The target was a UspA domain-containing protein from an unclassified Methanosphaera.

Target sequence: MYERILVLTDGSDNAKNAGIEAVKLAKKLDASVVITYIFDQRLATIANQEEEGQKFINAIKDYAIEENIGAEDLLIYGSRKNDVMIIARKSDVDLIVMARHGNTKNKSTLMGEFTEFVVKNIPLPVLLI

Starting minibinder sequence: MDEILRLAAEFIEENGLPDTTDAAVARDYGRRFIAYLRRKNPGVLASGRYLLSGSPESFARSYLASRSLAARRRFVRRRARWLAD

This is the structural model for those sequences.
Amino acid sequence: MYERILVLTDGSDNAKNAGIEAVKLAKKLDASVVITYIFDQRLATIANQEEEGQKFINAIKDYAIEENIGAEDLLIYGSRKNDVMIIARKSDVDLIVMARHGNTKNKSTLMGEFTEFVVKNIPLPVLLI
Amino acid sequence: MDEILRLAAEFIEENGLPDTTDAAVARDYGRRFIAYLRRKNPGVLASGRYLLSGSPESFARSYLASRSLAARRRFVRRRARWLAD
Repeated sequence: MYERILVLTDGSDNAKNAGIEAVKLAKKLDASVVITYIFDQRLATIANQEEEGQKFINAIKDYAIEENIGAEDLLIYGSRKNDVMIIARKSDVDLIVMARHGNTKNKSTLMGEFTEFVVKNIPLPVLLI
Repeated sequence: MDEILRLAAEFIEENGLPDTTDAAVARDYGRRFIAYLRRKNPGVLASGRYLLSGSPESFARSYLASRSLAARRRFVRRRARWLAD
């Protein structure tokens, strides 16, 4: 039974929708959510992006609070591929929920590059929405 | 037993777990918790640079969103592990 769900958001509308679905799932499972935004350190010189990352988290977290679902936020300054394994491990999660496509501009691909990395490399169930 | 988890348990034993809905109370508790860990374990200082949600403000939001004191205890212990690395 899934008890703690890692929600990975990149701030896109797709990721917000995936996060909302994760909260709905958590409610049915009596689970909690860990809502995570990984701020790419290659772009770390822009302070407004830290505020925007928290806003993206809050958009999902506020819904979880309204639905009485336990929620934890993680705003990470790092690297998506390098840090996602560490985040999953440290968050003690047993399911990852994310969008099939995040902020991709390449409409010729069925799956985003980061999403594909997570599916291929993280030894946890992944639900794509 | 992980040393950081033991320190978190000690802090909880000494300071309790606030049963509050007040953001200012939760923020102050988080501030004292973070300071406690950094004072007791030098490794905690090494990891805090990259965890932007390690602030007292972020702590408070997650603490208040923990629906029971048991969930709050588990959150405090998990957050300790984040601050240690």

All structures and binding outcomes described here came from computation rather than experiment.

The first variant, L52F/S62F/D85E, had a negative predicted effect. In the starting binder, loop residue Leu52 lay against target Glu50, Leu75 and Tyr77, Ser62 hydrogen-bonded to target Asp73, and Asp85 formed a salt bridge with target Lys90. The variant could not be placed reliably on the target. Phe62 offered bulk without a hydroxyl, a plausible cost, although the mutations were not tested separately.

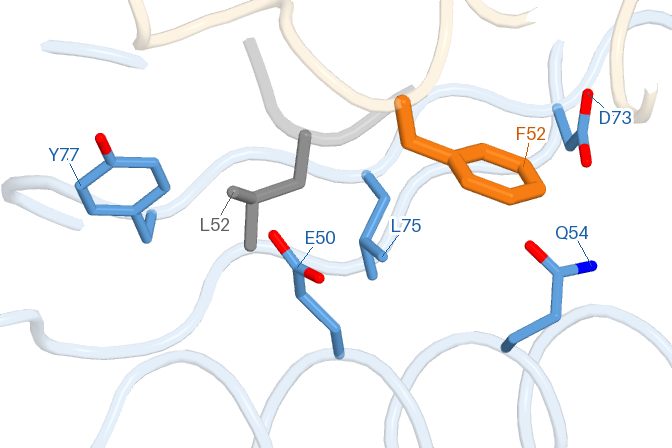
L52F is shown with the old side chain in gray, the new one in orange, and target residues, including Glu50, Leu75 and Tyr77, in blue. Dashes in these pictures mark polar contacts in a single prediction; the text counts only contacts that most of the models share.

For S53L/R61E/L69P, the predicted effect was negative, and the binding geometry was uncertain. Binder Ser53 had hydrogen-bonded to the backbone of target Leu75, which a leucine side chain cannot do. The charge reversal at binder Arg61 probably turned its attraction to target Asp73 into repulsion. Binder Leu69 had no consistent contact, but proline may have disturbed its helix.

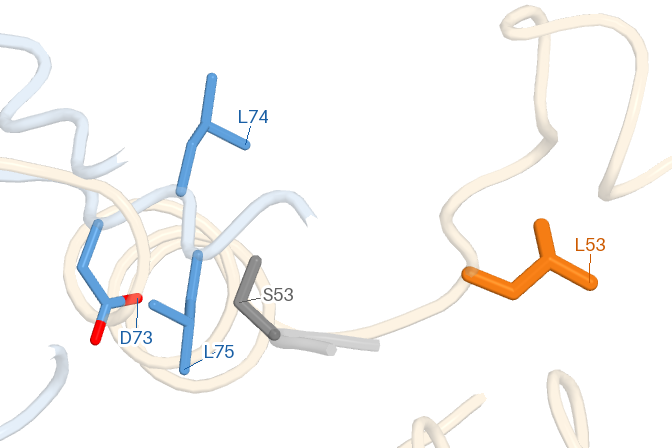
S53L is overlaid on the earlier pose near target Asp73, Leu74 and Leu75.

Y50F/F75L/R81E gave a negative predicted effect, with no dependable bound structure. Binder Tyr50 had bonded to target Tyr77 through its backbone, which phenylalanine could equally supply. The loss may instead have come from removing the ring of binder Phe75, which rested on target Glu72, or from reversing the charge of binder Arg81, which only grazed target Lys90.

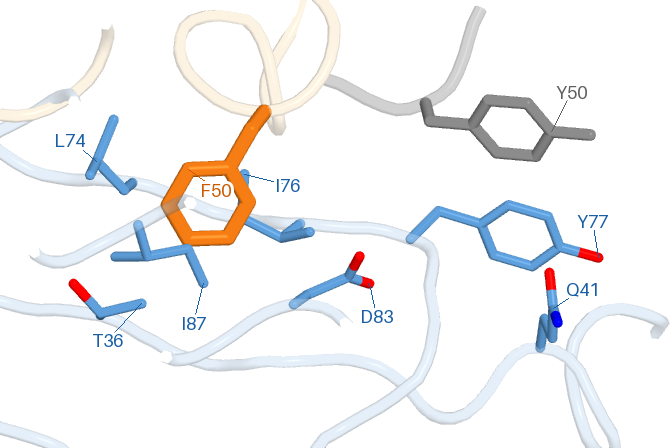
Y50F is overlaid on the earlier pose near target Ile76, Tyr77 and Asp83.

S58P/S66A had a positive predicted effect and became the running best. Binder Ser58, in the third helix, had hydrogen-bonded to target Asp73, whereas Pro58 lay against target Gln54 and bonded through its backbone to target Lys61. Binder position 66 made no consistent contact before or after.

The preceding binder loop also shifted. Arg49 took over from Tyr50 the backbone bond to target Tyr77 and gained a salt bridge with target Asp83, while Tyr50 settled against target Ile76. Binder Leu52 lost its backbone bond to target Leu75, and binder Ser53 no longer leaned on that residue. This realignment along the target strand may explain the gain.

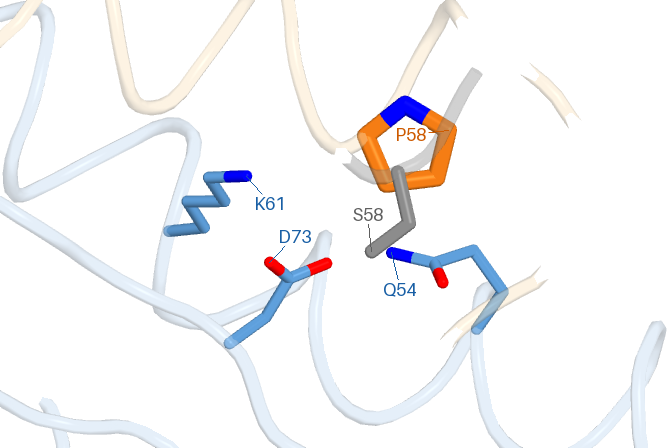
S58P is shown beside target Gln54, Lys61 and Asp73.

With E13R/Y50F/L52N, the predicted effect was positive, making it the running best. Binder Phe50 gave up the tyrosine's hydrogen bond to target Asp83 but contacted both Leu74 and Ile76, a nonpolar patch suited to a plain ring. Binder Leu52 had only brushed target Leu75, whereas Asn52 lay against target Glu50 and Leu75 and hydrogen-bonded to Gln54. Binder Ser53 lost a bond to target Glu50, and Arg13 made no lasting contact. Y50F had also appeared in a losing variant, so its value may have depended on the shifted loop or the accompanying mutations.

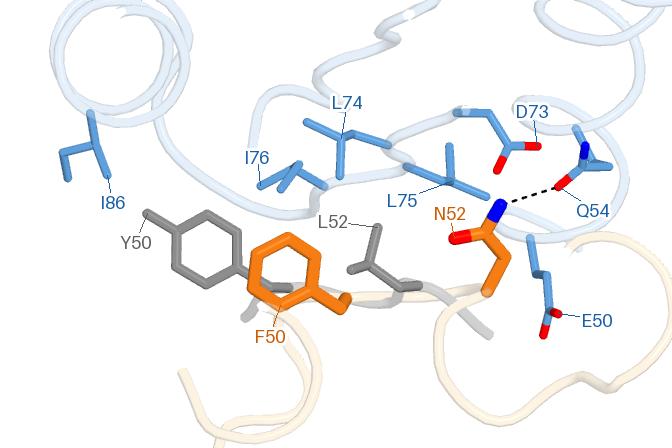
Y50F and L52N are shown with target Glu50, Gln54, Leu74, Leu75 and Ile76.

The predicted effect of R49L/N52Q/S62A was strongly negative, and no reliable complex emerged. Binder Leu49 could not keep the salt bridge with target Asp83, and Gln52 may have been too long to repeat the bond to target Gln54. Alanine removed the hydroxyl of binder Ser62, which in the running best bonded to target Lys61 and the backbone of Ala71.

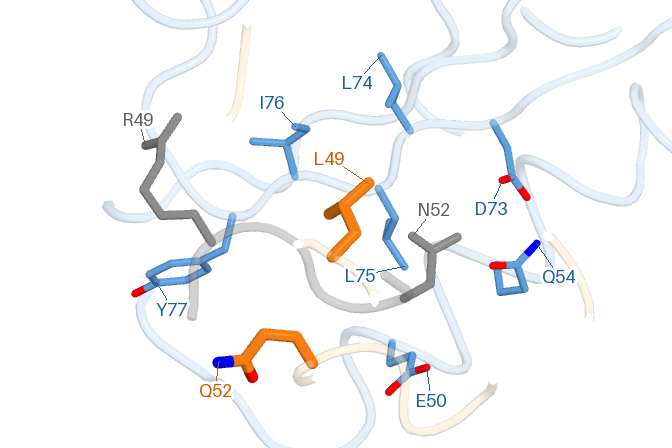
R49L and N52Q are overlaid on the earlier pose near target Glu50, Gln54 and Tyr77.

L51Q/R79E produced a large negative predicted effect and left the pose unresolved. Binder Leu51 had nestled among target Glu50, Leu75 and Tyr77 and shared a backbone hydrogen bond with Leu75, so a polar amide probably suited this largely nonpolar site poorly. Binder Arg79, in the fourth helix, had engaged both the backbone and the carboxylate of target Asp73, which glutamate would be expected to repel.

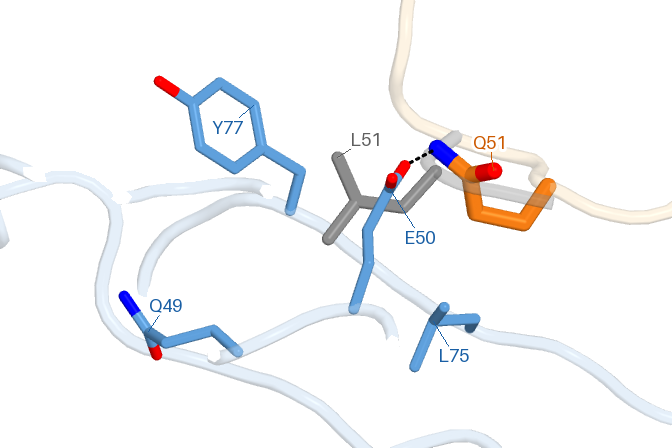
L51Q is shown beside target Glu50, Leu75 and Tyr77.

For R49L/L51P/A65L, the predicted effect was sharply negative, without a trustworthy pose. Binder position 49 again lost the charge that paired with target Asp83. Proline at binder position 51 lacked a backbone NH and may have disrupted pairing with target Leu75. Binder Ala65 had lightly touched target Ile65, Ile69, Gly70 and Ala71, where leucine may not have fitted.

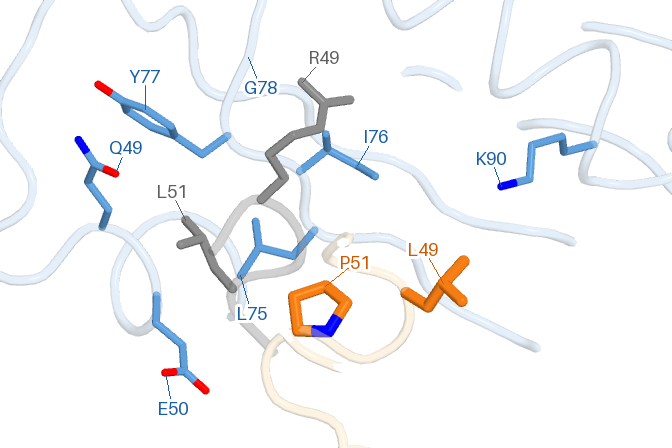
L51P and R49L are overlaid on the earlier pose near target Leu75, Ile76 and Tyr77.

P58V/S62D/R78H was strongly negative in its predicted effect, and its placement was uncertain. Binder Val58 could in principle keep the backbone bond to target Lys61, but lacked proline's rigidity. Binder Asp62 brought negative charge near the acidic target strand. Binder Arg78 had formed a salt bridge with target Glu72 while lying against target Arg4, and the shorter, mostly neutral histidine was unlikely to replace it.

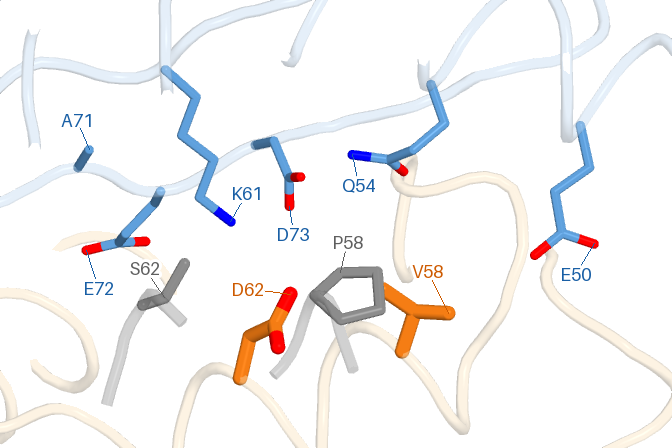
S62D and P58V are overlaid on the earlier pose near target Lys61, Ala71, Glu72 and Asp73.

A large negative predicted effect followed L51A/R61Q/R67D, for which no convincing pose was found. Binder Ala51 offered little surface to target Leu75 and Tyr77. Binder Arg61 had run along a target helix, hydrogen-bonding to Asn58, pairing with Asp62 and contacting Ile65, and glutamine removed its charge. Binder Arg67 had formed a salt bridge with target Asp30, which aspartate would probably repel.

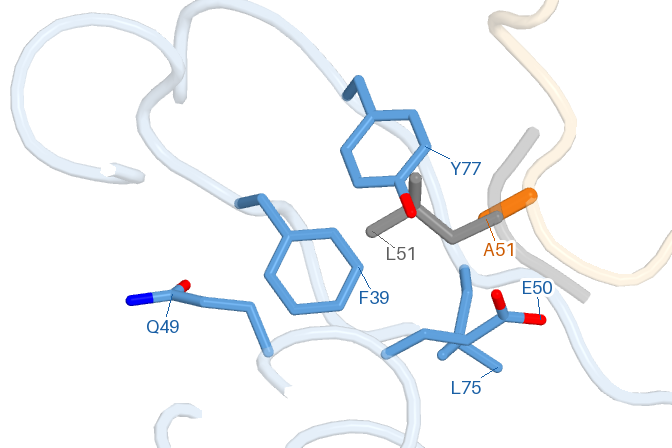
L51A is shown with target Phe39, Glu50, Leu75 and Tyr77.

L51T/S62M/R78N had a strongly negative predicted effect and no well-defined binding mode. Threonine made binder position 51 smaller and more polar beside target Leu75 and Tyr77. Binder Met62 lacked the hydroxyl that had linked target Lys61 and Ala71, and Asn78 lacked the charge for target Glu72. Each was a plausible contributor.

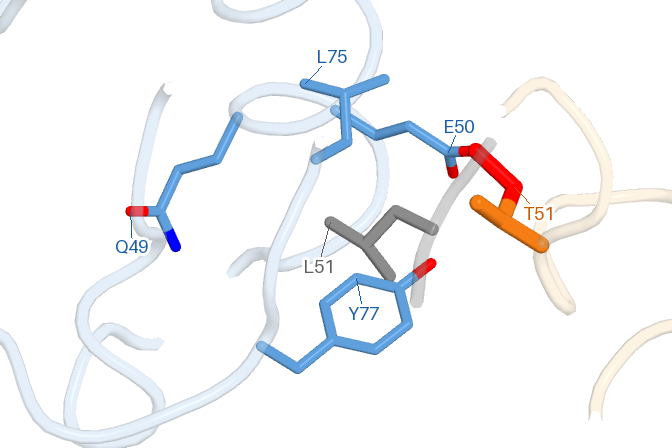
L51T is shown beside target Glu50, Leu75 and Tyr77.

With R49E/S62W/A65D, the predicted effect was heavily negative, and the complex was not modelled with confidence. Binder Glu49 put an acid where arginine had paired with target Asp83. In the binder's third helix, Trp62 replaced a small polar contact with a large ring, and Asp65 introduced charge where alanine had skimmed the mostly nonpolar target surface around Ile65 and Ile69.

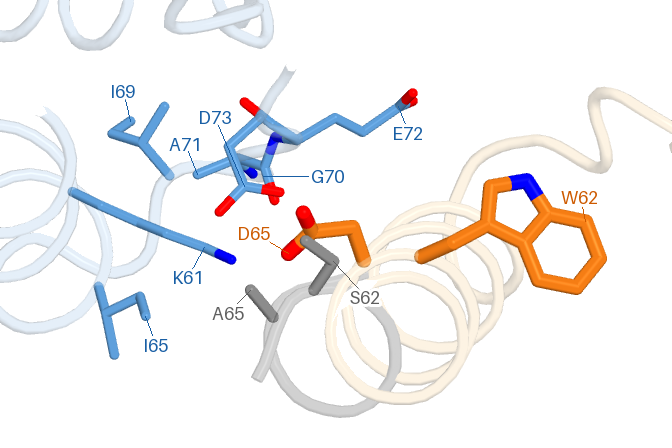
A65D and S62W are overlaid on the earlier pose near target Lys61, Ile65, Ile69 and Ala71.

A65K/R67Y/F75L gave a strongly negative predicted effect, leaving the binder's position in doubt. Lysine, like leucine and aspartate before it, enlarged binder position 65, consistent with limited room near target Ile69 and Gly70. Binder Tyr67 could not form the salt bridge with target Asp30, and Leu75 again removed the binder ring that had covered target Glu72.

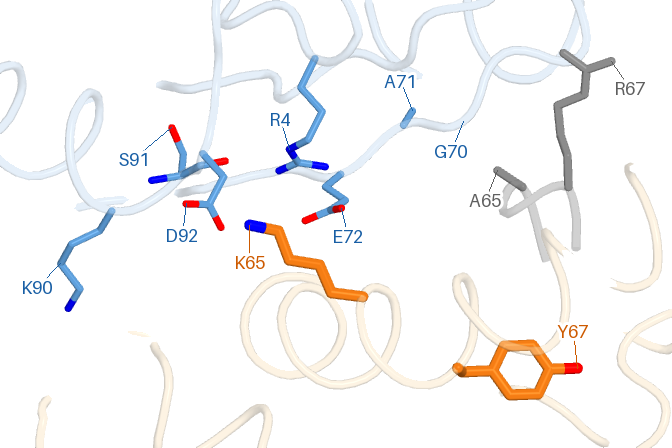
A65K and R67Y are overlaid on the earlier pose near target Gly70, Ala71 and Glu72.

The predicted effect of F50W/S62L/R78Y was strongly negative, and no credible pose resulted. Binder Trp50 may have been too large for the site on target Leu74 and Ile76. Binder Leu62 forfeited the serine's hydrogen bonds, and Tyr78 the salt bridge with target Glu72. Losing arginine should have eased repulsion from target Arg4, but any such relief did not rescue the variant.

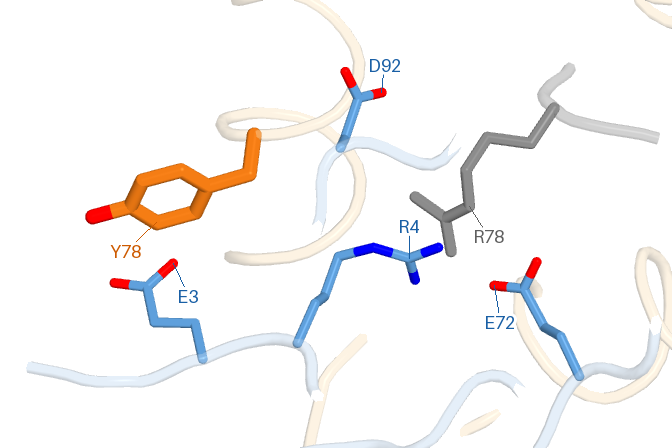
R78Y is overlaid on the earlier pose near target Arg4, Glu72 and Asp92.

F50Y/N52L had a large negative predicted effect, with an unreliable pose. It restored the binder's original residues at both positions, returning a hydroxyl near target Leu74 and Ile76 and removing the amide that bonded to target Gln54. Because E13R remained, the earlier gain probably owed more to the loop pair than to Arg13. The contacts did not explain why the loss was so large.

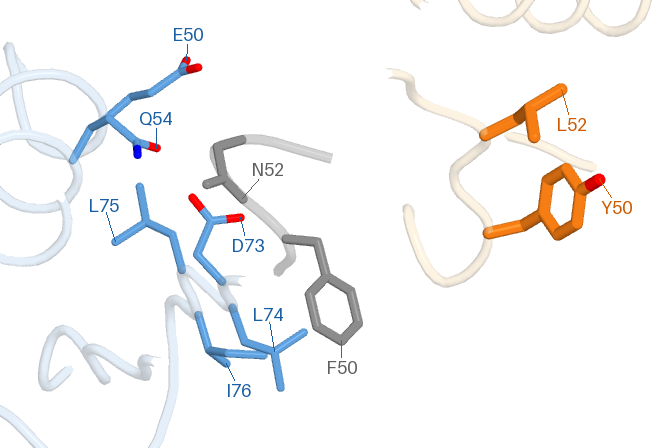
N52L and F50Y are overlaid on the earlier pose near target Gln54, Leu74 and Ile76.

For R49E/F50Y/N52H, the predicted effect was steeply negative, and the binding mode was again unclear. Binder Glu49 probably opposed target Asp83, while Tyr50 added polarity beside target Leu74 and Ile76. Binder His52 could form hydrogen bonds, but its ring may not have fitted between target Glu50 and Gln54 as asparagine had.

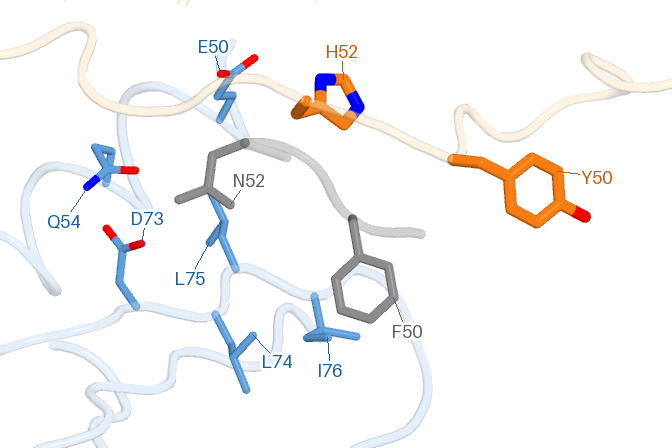
N52H and F50Y are overlaid on the earlier pose near target Glu50, Gln54 and Ile76.

R39E/R74E/F75Y had a positive predicted effect and became the running best. Binder Tyr75 rested on target Glu72 as phenylalanine had, with no new hydrogen bond evident. Binder positions 39 and 74 made no consistent target contact before or after, and binder Asn52 lost its contact with target Leu75. These contacts did not account for the gain, and no single mutation could be credited.

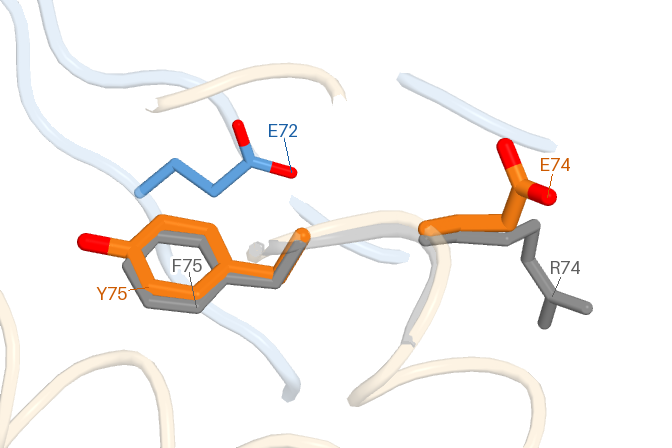
F75Y and R74E are shown with target Glu72.

This variant was the best overall, carrying E13R/R39E/Y50F/L52N/S58P/S66A/R74E/F75Y. Its predicted improvement over the starting binder was large, and its interface was modelled with confidence.

Final sequence: MDEILRLAAEFIRENGLPDTTDAAVARDYGRRFIAYLREKNPGVLASGRFLNSGSPEPFARSYLAARSLAARREYVRRRARWLAD

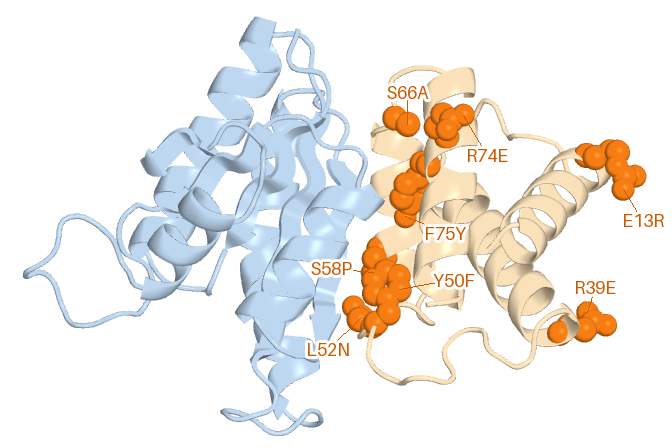
The final complex is shown with the target in pale blue, the binder in pale orange and the mutated side chains as orange spheres.

Taken together, the predictions favored a binder loop paired with the target strand through backbone bonds from Arg49 to target Tyr77 and from Leu51 to target Leu75. Binder position 51 suited leucine, which contacted target Phe39, Ile46, Glu50, Leu75 and Tyr77 in the final model. It was best flanked by phenylalanine at 50, against target Leu74, and asparagine at 52, bonding to target Gln54.

The target's acids favored binder arginines: Arg49 for Asp83, Arg61 for Asp62, Arg67 for Asp30, Arg78 for Glu72 and Arg79 for Asp73. Elsewhere on the binder, the models preferred proline at 58, serine at 62, alanine at 65 and an aromatic ring at 75. Binder Trp82, never varied, lay against target Leu74, Ile87 and Lys90, and binder Asp85 paired with that lysine.

The predictions disfavored neutralizing or reversing the interface arginines, placing smaller or polar residues or proline at binder position 51, replacing Ser62 and enlarging Ala65. Because every variant combined mutations, these preferences remained inferences about individual positions.